Researcher: The target is a tetratricopeptide repeat-containing protein from Microbulbifer, possibly a single domain of it.

Target sequence: MTNPIIARLRAQLDQGRDSPLLRFGLGSALFNEKAYGEAAEHLQLCVEQMPDHSAAWKLLGRSQLALGDYDRARKAFTSGLEVARMKGDKQVEREIEVFLRKADKLAGN

Starting nanobody, numbered sequentially: DVQLQASGGGSVQAGGSLRLSCVASQNIDDFDLLGWYRQVPGSQRERVALIAGKRGSYAGSVEGRFTISRDNAKNSIYLQMNNLKPEDSAVYYCRAVGGRAYWGQGTQVTVSS

Predicted starting complex, target first:
Amino acid sequence: MTNPIIARLRAQLDQGRDSPLLRFGLGSALFNEKAYGEAAEHLQLCVEQMPDHSAAWKLLGRSQLALGDYDRARKAFTSGLEVARMKGDKQVEREIEVFLRKADKLAGN
Amino acid sequence: DVQLQASGGGSVQAGGSLRLSCVASQNIDDFDLLGWYRQVPGSQRERVALIAGKRGSYAGSVEGRFTISRDNAKNSIYLQMNNLKPEDSAVYYCRAVGGRAYWGQGTQVTVSS
Repeated sequence: MTNPIIARLRAQLDQGRDSPLLRFGLGSALFNEKAYGEAAEHLQLCVEQMPDHSAAWKLLGRSQLALGDYDRARKAFTSGLEVARMKGDKQVEREIEVFLRKADKLAGN
Repeated sequence: DVQLQASGGGSVQAGGSLRLSCVASQNIDDFDLLGWYRQVPGSQRERVALIAGKRGSYAGSVEGRFTISRDNAKNSIYLQMNNLKPEDSAVYYCRAVGGRAYWGQGTQVTVSS
């Protein structure tokens, strides 16, 4: 069974309605379904269109972490941290710092 | 160690244009996020433009006037600044973020009334 939200967003994408908002929504929904590879693909395109989207960098990093790609996860978290600090988003900054430490530990193990 | 070499600053009249360049000492494909920041004495550095793919994201005060771009073959990023205003006067810094984050040396931009 395809998640109705995912199906709707994919249909919009097929109609040519491509935007960072759509990519983030689709990536988020796929992440919640634990489809981390697909989530990372959409979130990557999201940050390429909207590099100042700190939550998208965070979720991209979390997707890469779940896939065991600790190098890519670390890179995504580092970019998200830069953006969160520049925007003054302390909540996202703190969350990314936790995930970055986890990624660093797993990459060093 | 990564070095970022910024250039292209100078003095121009309001309404003029400048193009800033930043050359990296290694392949810029290694960085997920590249950008330009600026700083006026006594203030914090502020984001001017960021790029993670082909499309830039801009501070509201420069949108429509400034364009960030990258040329991977030349290991360079650029900031095209059009319709310059006196409030754009600042030291401009390039930024590269990957596994680690790096600052370039600043280049001064001065816009006269």

Modeller: Every structure and outcome here comes from computational prediction rather than measurement.

Researcher: Say whether D32V+L33H+V97Q raises predicted binding.

Modeller: It doesn't; it lowers it sharply. In the starting nanobody, CDR1 residue Asp32 rests against the target's Trp57, and Leu33 against its Ser79 and Glu82. Val97 in CDR3 meets target Thr78, Ser79 and Glu82. The variant has no reliable placement. Making two hydrophobic contact residues polar may hurt, but the mutations can't be separated.

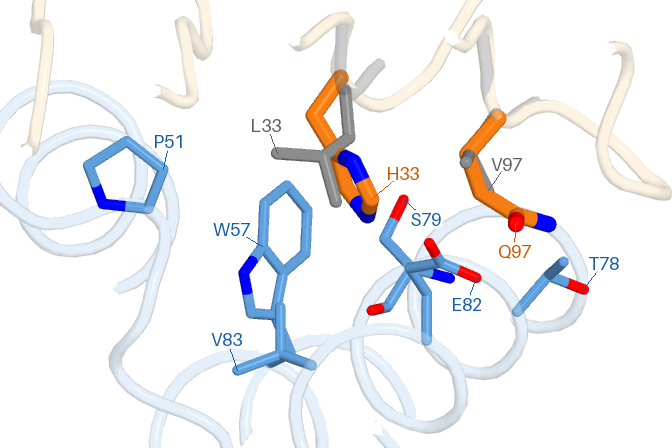
L33H and V97Q overlaid on the earlier pose near target Trp57, Ser79 and Glu82, with old side chains gray, new ones orange and target residues blue. Each close-up shows one of several predicted models, with close polar atoms joined by dashes; the text goes by what most predictions agree on, which may be fewer bonds.

Researcher: Is the starting binder improved by L33I alone?

Modeller: It appears not; predicted binding worsens greatly, and the pose becomes uncertain. Isoleucine is as hydrophobic as leucine but branches nearer the backbone, so the fit against target Ser79 and Glu82 may depend on shape.

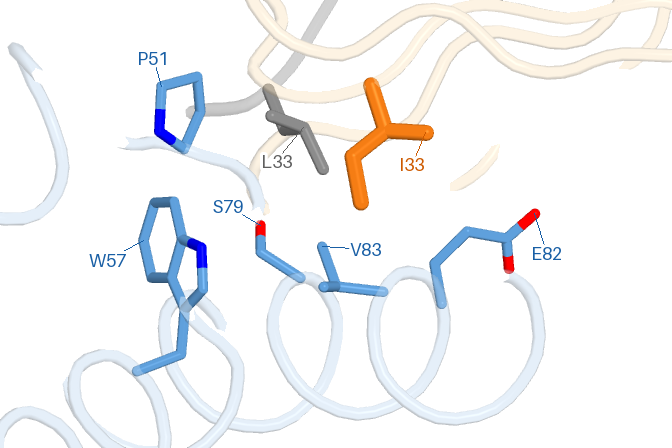
L33I near target Trp57, Ser79 and Glu82.

Researcher: If L33R were made, would binding suffer?

Modeller: Yes, predicted binding would suffer badly. Arginine could in principle pair with the target's Glu82, but no dependable pose emerges. A long, charged side chain probably can't reproduce leucine's fit against that helix.

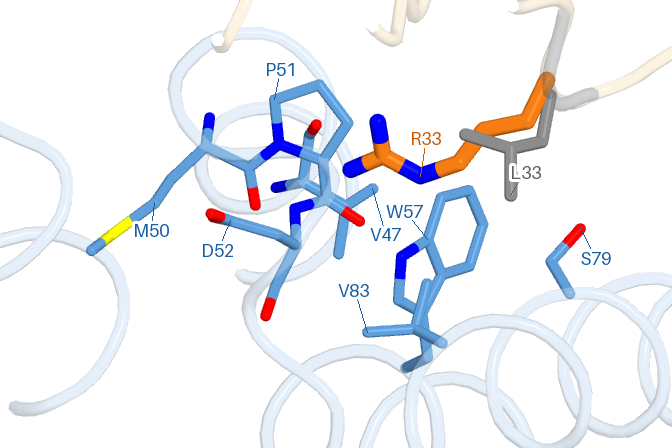
L33R overlaid on the earlier pose near target Pro51, Asp52 and Ser79.

Researcher: Relative to the current lead, is the D32F variant a tighter or a looser binder?

Modeller: Much looser, by prediction. Swapping the binder's aspartate for an aromatic ring looks reasonable beside target Trp57, yet the nanobody no longer docks convincingly. The contacts don't explain why.

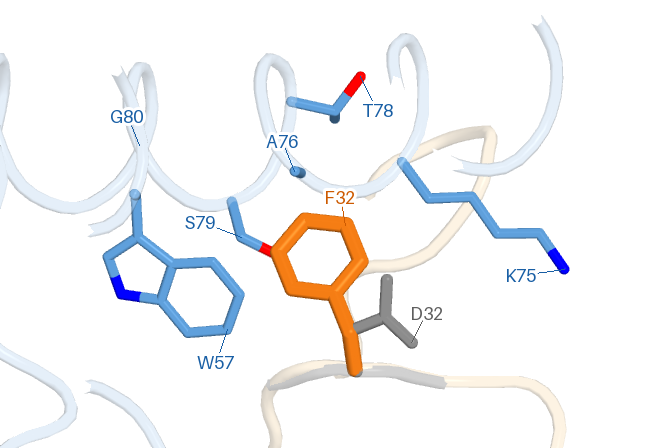
D32F overlaid on the earlier pose near target Trp57, Lys75 and Ala76.

Researcher: Say whether G98Q raises binding.

Modeller: It doesn't; computed binding falls steeply. Gly98 in CDR3 only grazes target Lys75 and Thr78, and with glutamine there the placement is unreliable. Glycine allows backbone angles that other residues resist, so it may matter for loop shape.

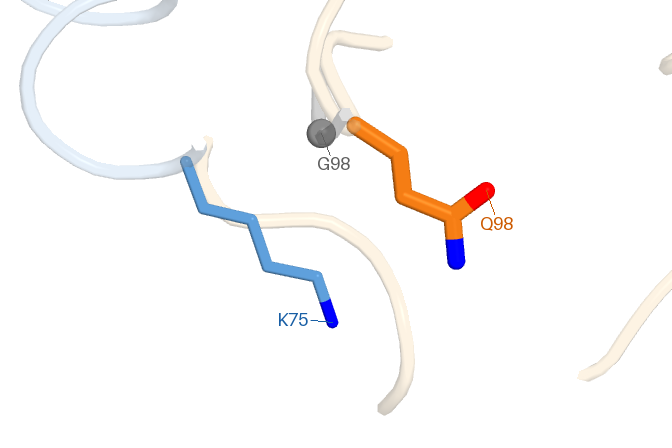
G98Q overlaid on the earlier pose beside target Lys75.

Researcher: Is the binder improved by D32F+R95S+R100G?

Modeller: It appears not; modelled binding is far worse, with no trustworthy pose. In CDR3, Arg95 forms a salt bridge with target Glu82 that serine cannot keep, while Arg100 has no lasting target contact. D32F is already damaging alone, so the cost of losing either arginine is unknown.

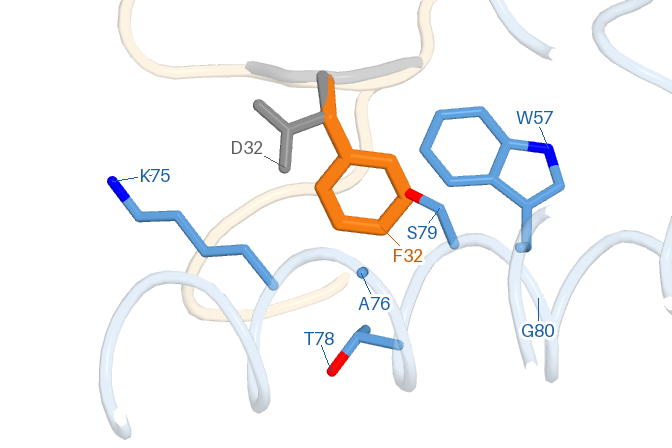
D32F from this variant overlaid on the earlier pose near target Trp57, Lys75 and Ser79.

Researcher: If G53D were made, would binding suffer?

Modeller: No, it is predicted to hold about steady. Gly53 in CDR2 just brushes the target's Glu48. Aspartate makes fuller contact but brings two negative charges together, and those effects may cancel. The starting design remains the current lead.

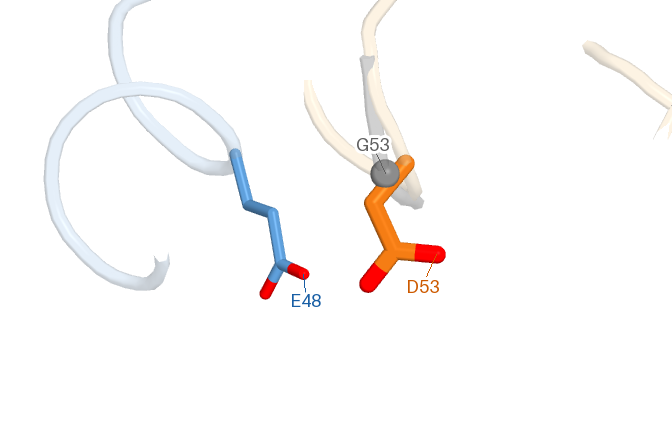
G53D beside target Glu48.

Researcher: Is the G53P variant tighter or looser?

Modeller: Far looser in the prediction, and its docking is uncertain. Since aspartate is tolerated here, simply having a side chain near target Glu48 is unlikely to be the trouble. Proline restricts the backbone and removes its amide hydrogen, which may distort CDR2.

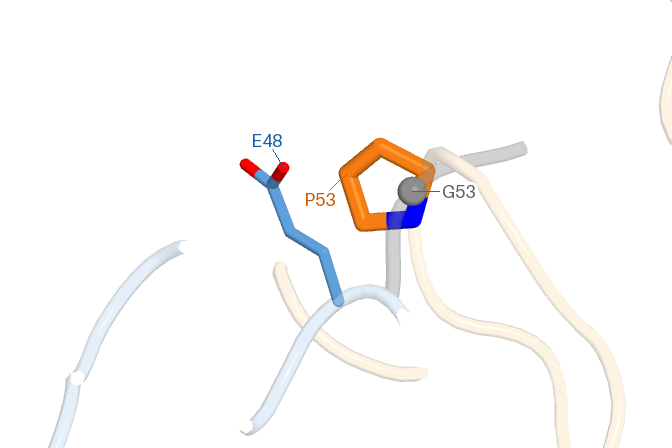
G53P beside target Glu48.

Researcher: Say whether L33I+V97T+G99N raises binding.

Modeller: It doesn't; predicted binding drops heavily. The binder's Leu33 and Val97 normally lie against target Ser79 and Glu82, and the backbone of Gly99 in CDR3 hydrogen-bonds to target Arg74. No clear pose remains. L33I does that by itself, so we learn little about the other mutations.

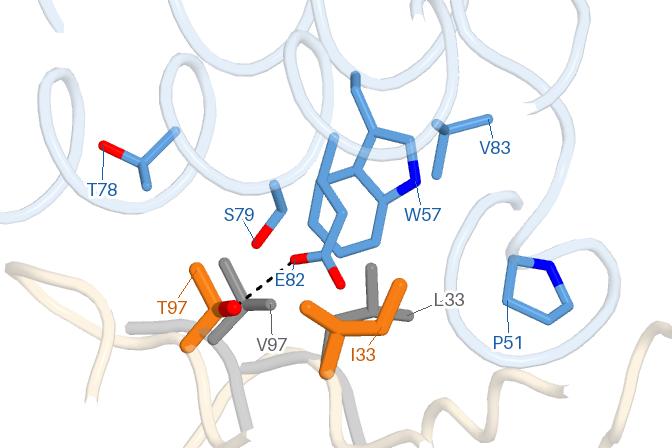
L33I and V97T near target Thr78, Ser79 and Glu82.

Researcher: Is the binder improved by D32S+I51R+A52V?

Modeller: It appears not; computed binding worsens. In CDR2, Ile51 skims the target's Pro51, while Ala52 nestles against that proline and target Trp57, which the binder's Asp32 also touches. Larger CDR2 side chains might crowd this patch, but with no settled pose and simultaneous mutations, the cause stays open.

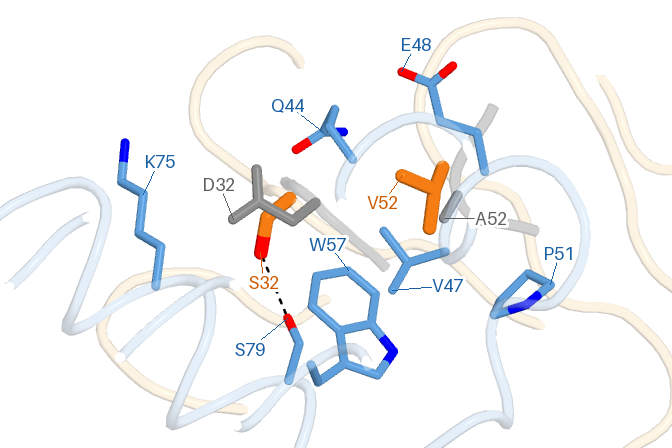
A52V and D32S near target Pro51, Trp57 and Lys75.

Researcher: If I51V were made, would binding suffer?

Modeller: No, predicted binding would actually improve. Valine is one carbon smaller than isoleucine and makes the same glancing contact with target Pro51, so the contacts don't account for the gain. CDR2 may simply settle differently. This variant becomes the current lead.

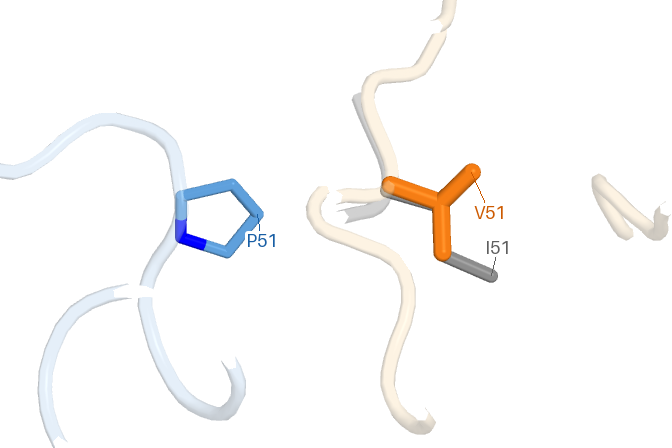
I51V beside target Pro51.

Researcher: Relative to that lead, is the V97T variant tighter or looser?

Modeller: Much looser, as modelled. Threonine resembles valine in shape, and its hydroxyl allows a hydrogen bond to target Glu82. It still rests on target Thr78 but loses valine's packing with Ser79 and Glu82. Elsewhere, the binder's Ser57 gains packing against target Asp52, but framework Arg47 loses its salt bridge to that aspartate, and the binder's Leu50 leaves target Pro51. The new bond apparently doesn't repay those losses.

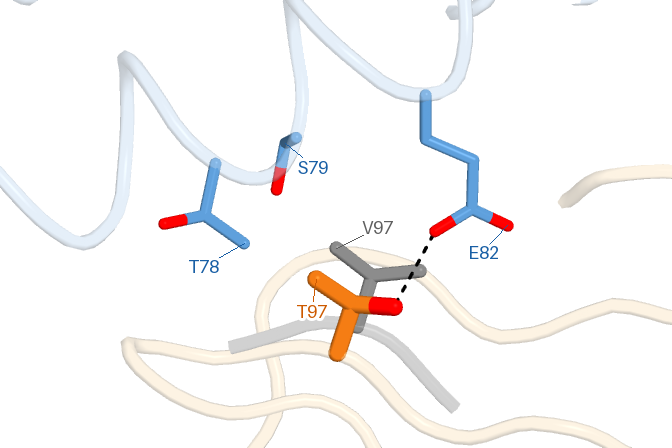
V97T near target Thr78, Ser79 and Glu82.

Researcher: Say whether L33F+S57L+V97Y raises binding.

Modeller: It doesn't; the prediction is far weaker binding, without a credible pose. Ser57 in CDR2 touches target Pro51 and hydrogen-bonds to Asp52, a bond leucine's side chain cannot make. Rings at binder positions 33 and 97 may also overfill the space by target Ser79 and Glu82. Any of these could be responsible.

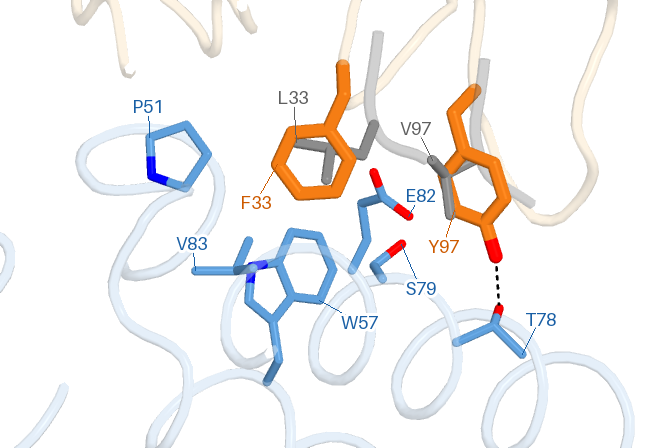
L33F and V97Y near target Thr78, Ser79 and Glu82.

Researcher: Is the current lead improved by A101H?

Modeller: It appears not; predicted binding deteriorates greatly. Ala101 in CDR3 has no persistent contact with the target, yet histidine leaves the pose unresolved. Lost contacts can't explain that, though the bulky ring might disturb the loop.

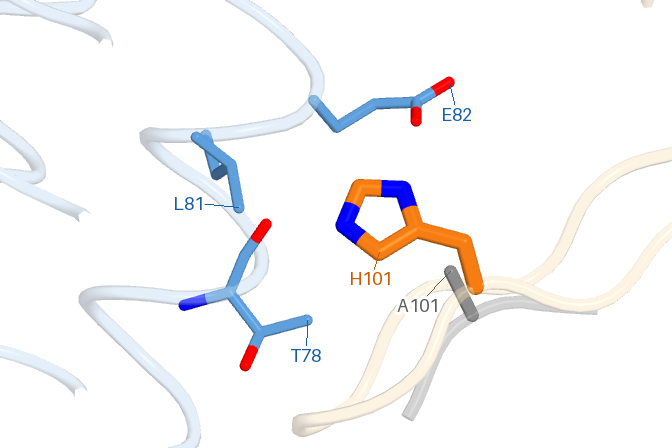
A101H overlaid on the earlier pose near target Thr78, Leu81 and Glu82.

Researcher: If D32Y+V97T+G99L were made, would binding suffer?

Modeller: No, modelled binding would actually improve. The binder's Tyr32 keeps the contact with target Trp57 and extends to Arg72, Lys75 and Ala76. Leu99 lies along target Asp71, Arg74 and Lys75, replacing glycine's backbone hydrogen bond to Arg74. Thr97 sits against target Thr78 and Ser79 and hydrogen-bonds to Glu82, and the backbone of the binder's Asp30 gains a hydrogen bond to target Lys75.

Arginine and lysine have long hydrocarbon stems, which plausibly suit a ring or a leucine. Still, V97T alone and D32F are both predicted to hurt, so neither the threonine nor aromatic character is sufficient, and the credit belongs to the combination. All three mutations join I51V in the current lead.

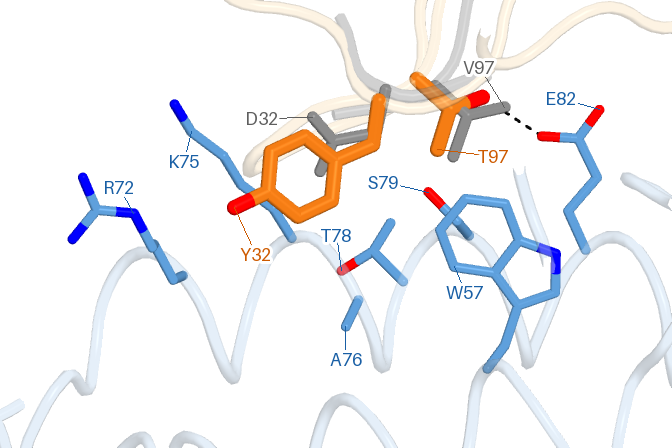
D32Y and V97T near target Trp57, Arg72, Lys75 and Glu82.

Researcher: Against this lead, is the G98E variant tighter or looser?

Modeller: It is predicted to be far looser. The binder's Gly98 lightly touches target Arg74, Lys75 and Thr78. Glutamate presses against Lys75 and forms a salt bridge, and the binder's Phe31 gains contact with target Arg72. However, Asp30 loses its backbone bond to that lysine, and Tyr32 comes away from target Trp57 and Arg72. As with glutamine, a long side chain here seems to upset the loops' fit, despite the favorable charge.

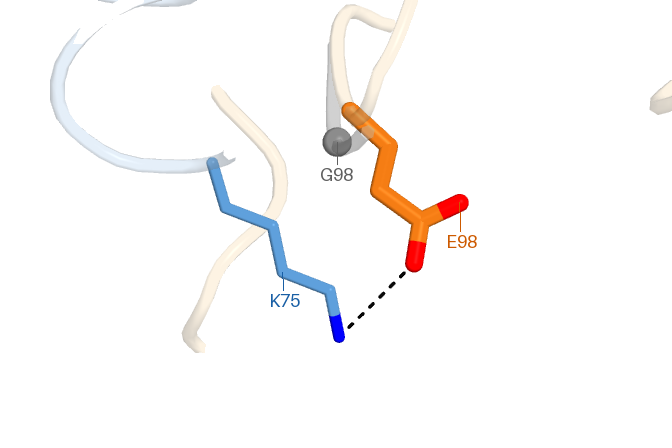
G98E beside target Lys75.

Researcher: Say whether D29E raises binding.

Modeller: It does, in the prediction. This CDR1 residue keeps its negative charge and grows by one methylene. Neither version touches the target consistently, so the contacts offer no explanation. The mutation is carried forward.

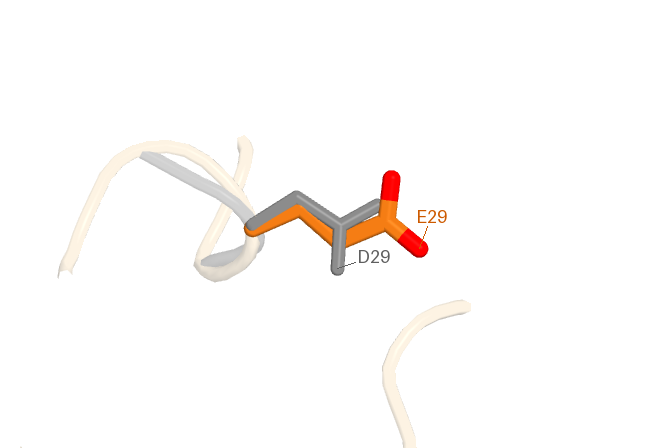
D29E, with no target residue close enough to be drawn.

Researcher: Which design is best overall?

Modeller: The one carrying D29E+D32Y+I51V+V97T+G99L. It is predicted to bind far better than the starting nanobody, and its interface is modelled with confidence.

Final sequence: DVQLQASGGGSVQAGGSLRLSCVASQNIEDFYLLGWYRQVPGSQRERVALVAGKRGSYAGSVEGRFTISRDNAKNSIYLQMNNLKPEDSAVYYCRATGLRAYWGQGTQVTVSS

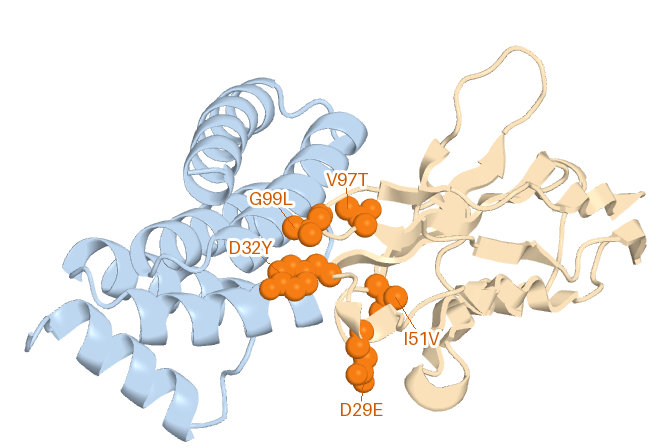
The whole final complex, with the target pale blue, the binder pale orange and side chains that differ from the start as orange spheres.

Researcher: What does this target want from a binder?

Modeller: The predictions favor broad coverage of the helical face from target Asp71 to Met86. At one end, the binder's Tyr32 and Leu99 supply aromatic and aliphatic surface around target Arg72, Arg74 and Lys75, while the Asp30 backbone bonds to that lysine. Further along, binder Leu33 fits against target Ser79 and Glu82. That glutamate takes a salt bridge from the binder's Arg95 and hydrogen bonds from its Tyr37 and Thr97, although threonine is favored only alongside Tyr32 and Leu99.

At the target's loop, the modelled interface pairs the binder's Arg47 with Asp52 and sets its small Ala52 and Ser57 against Pro51. Binder Val51 and Glu29 are also preferred, for reasons the contacts don't reveal.

The predictions favor keeping the binder's Leu33, Gly98 and Ala101, and avoiding proline at position 53 or phenylalanine alone at 32. They also discourage adding a hydrogen bond or salt bridge at the expense of the packing and polar contacts already in place.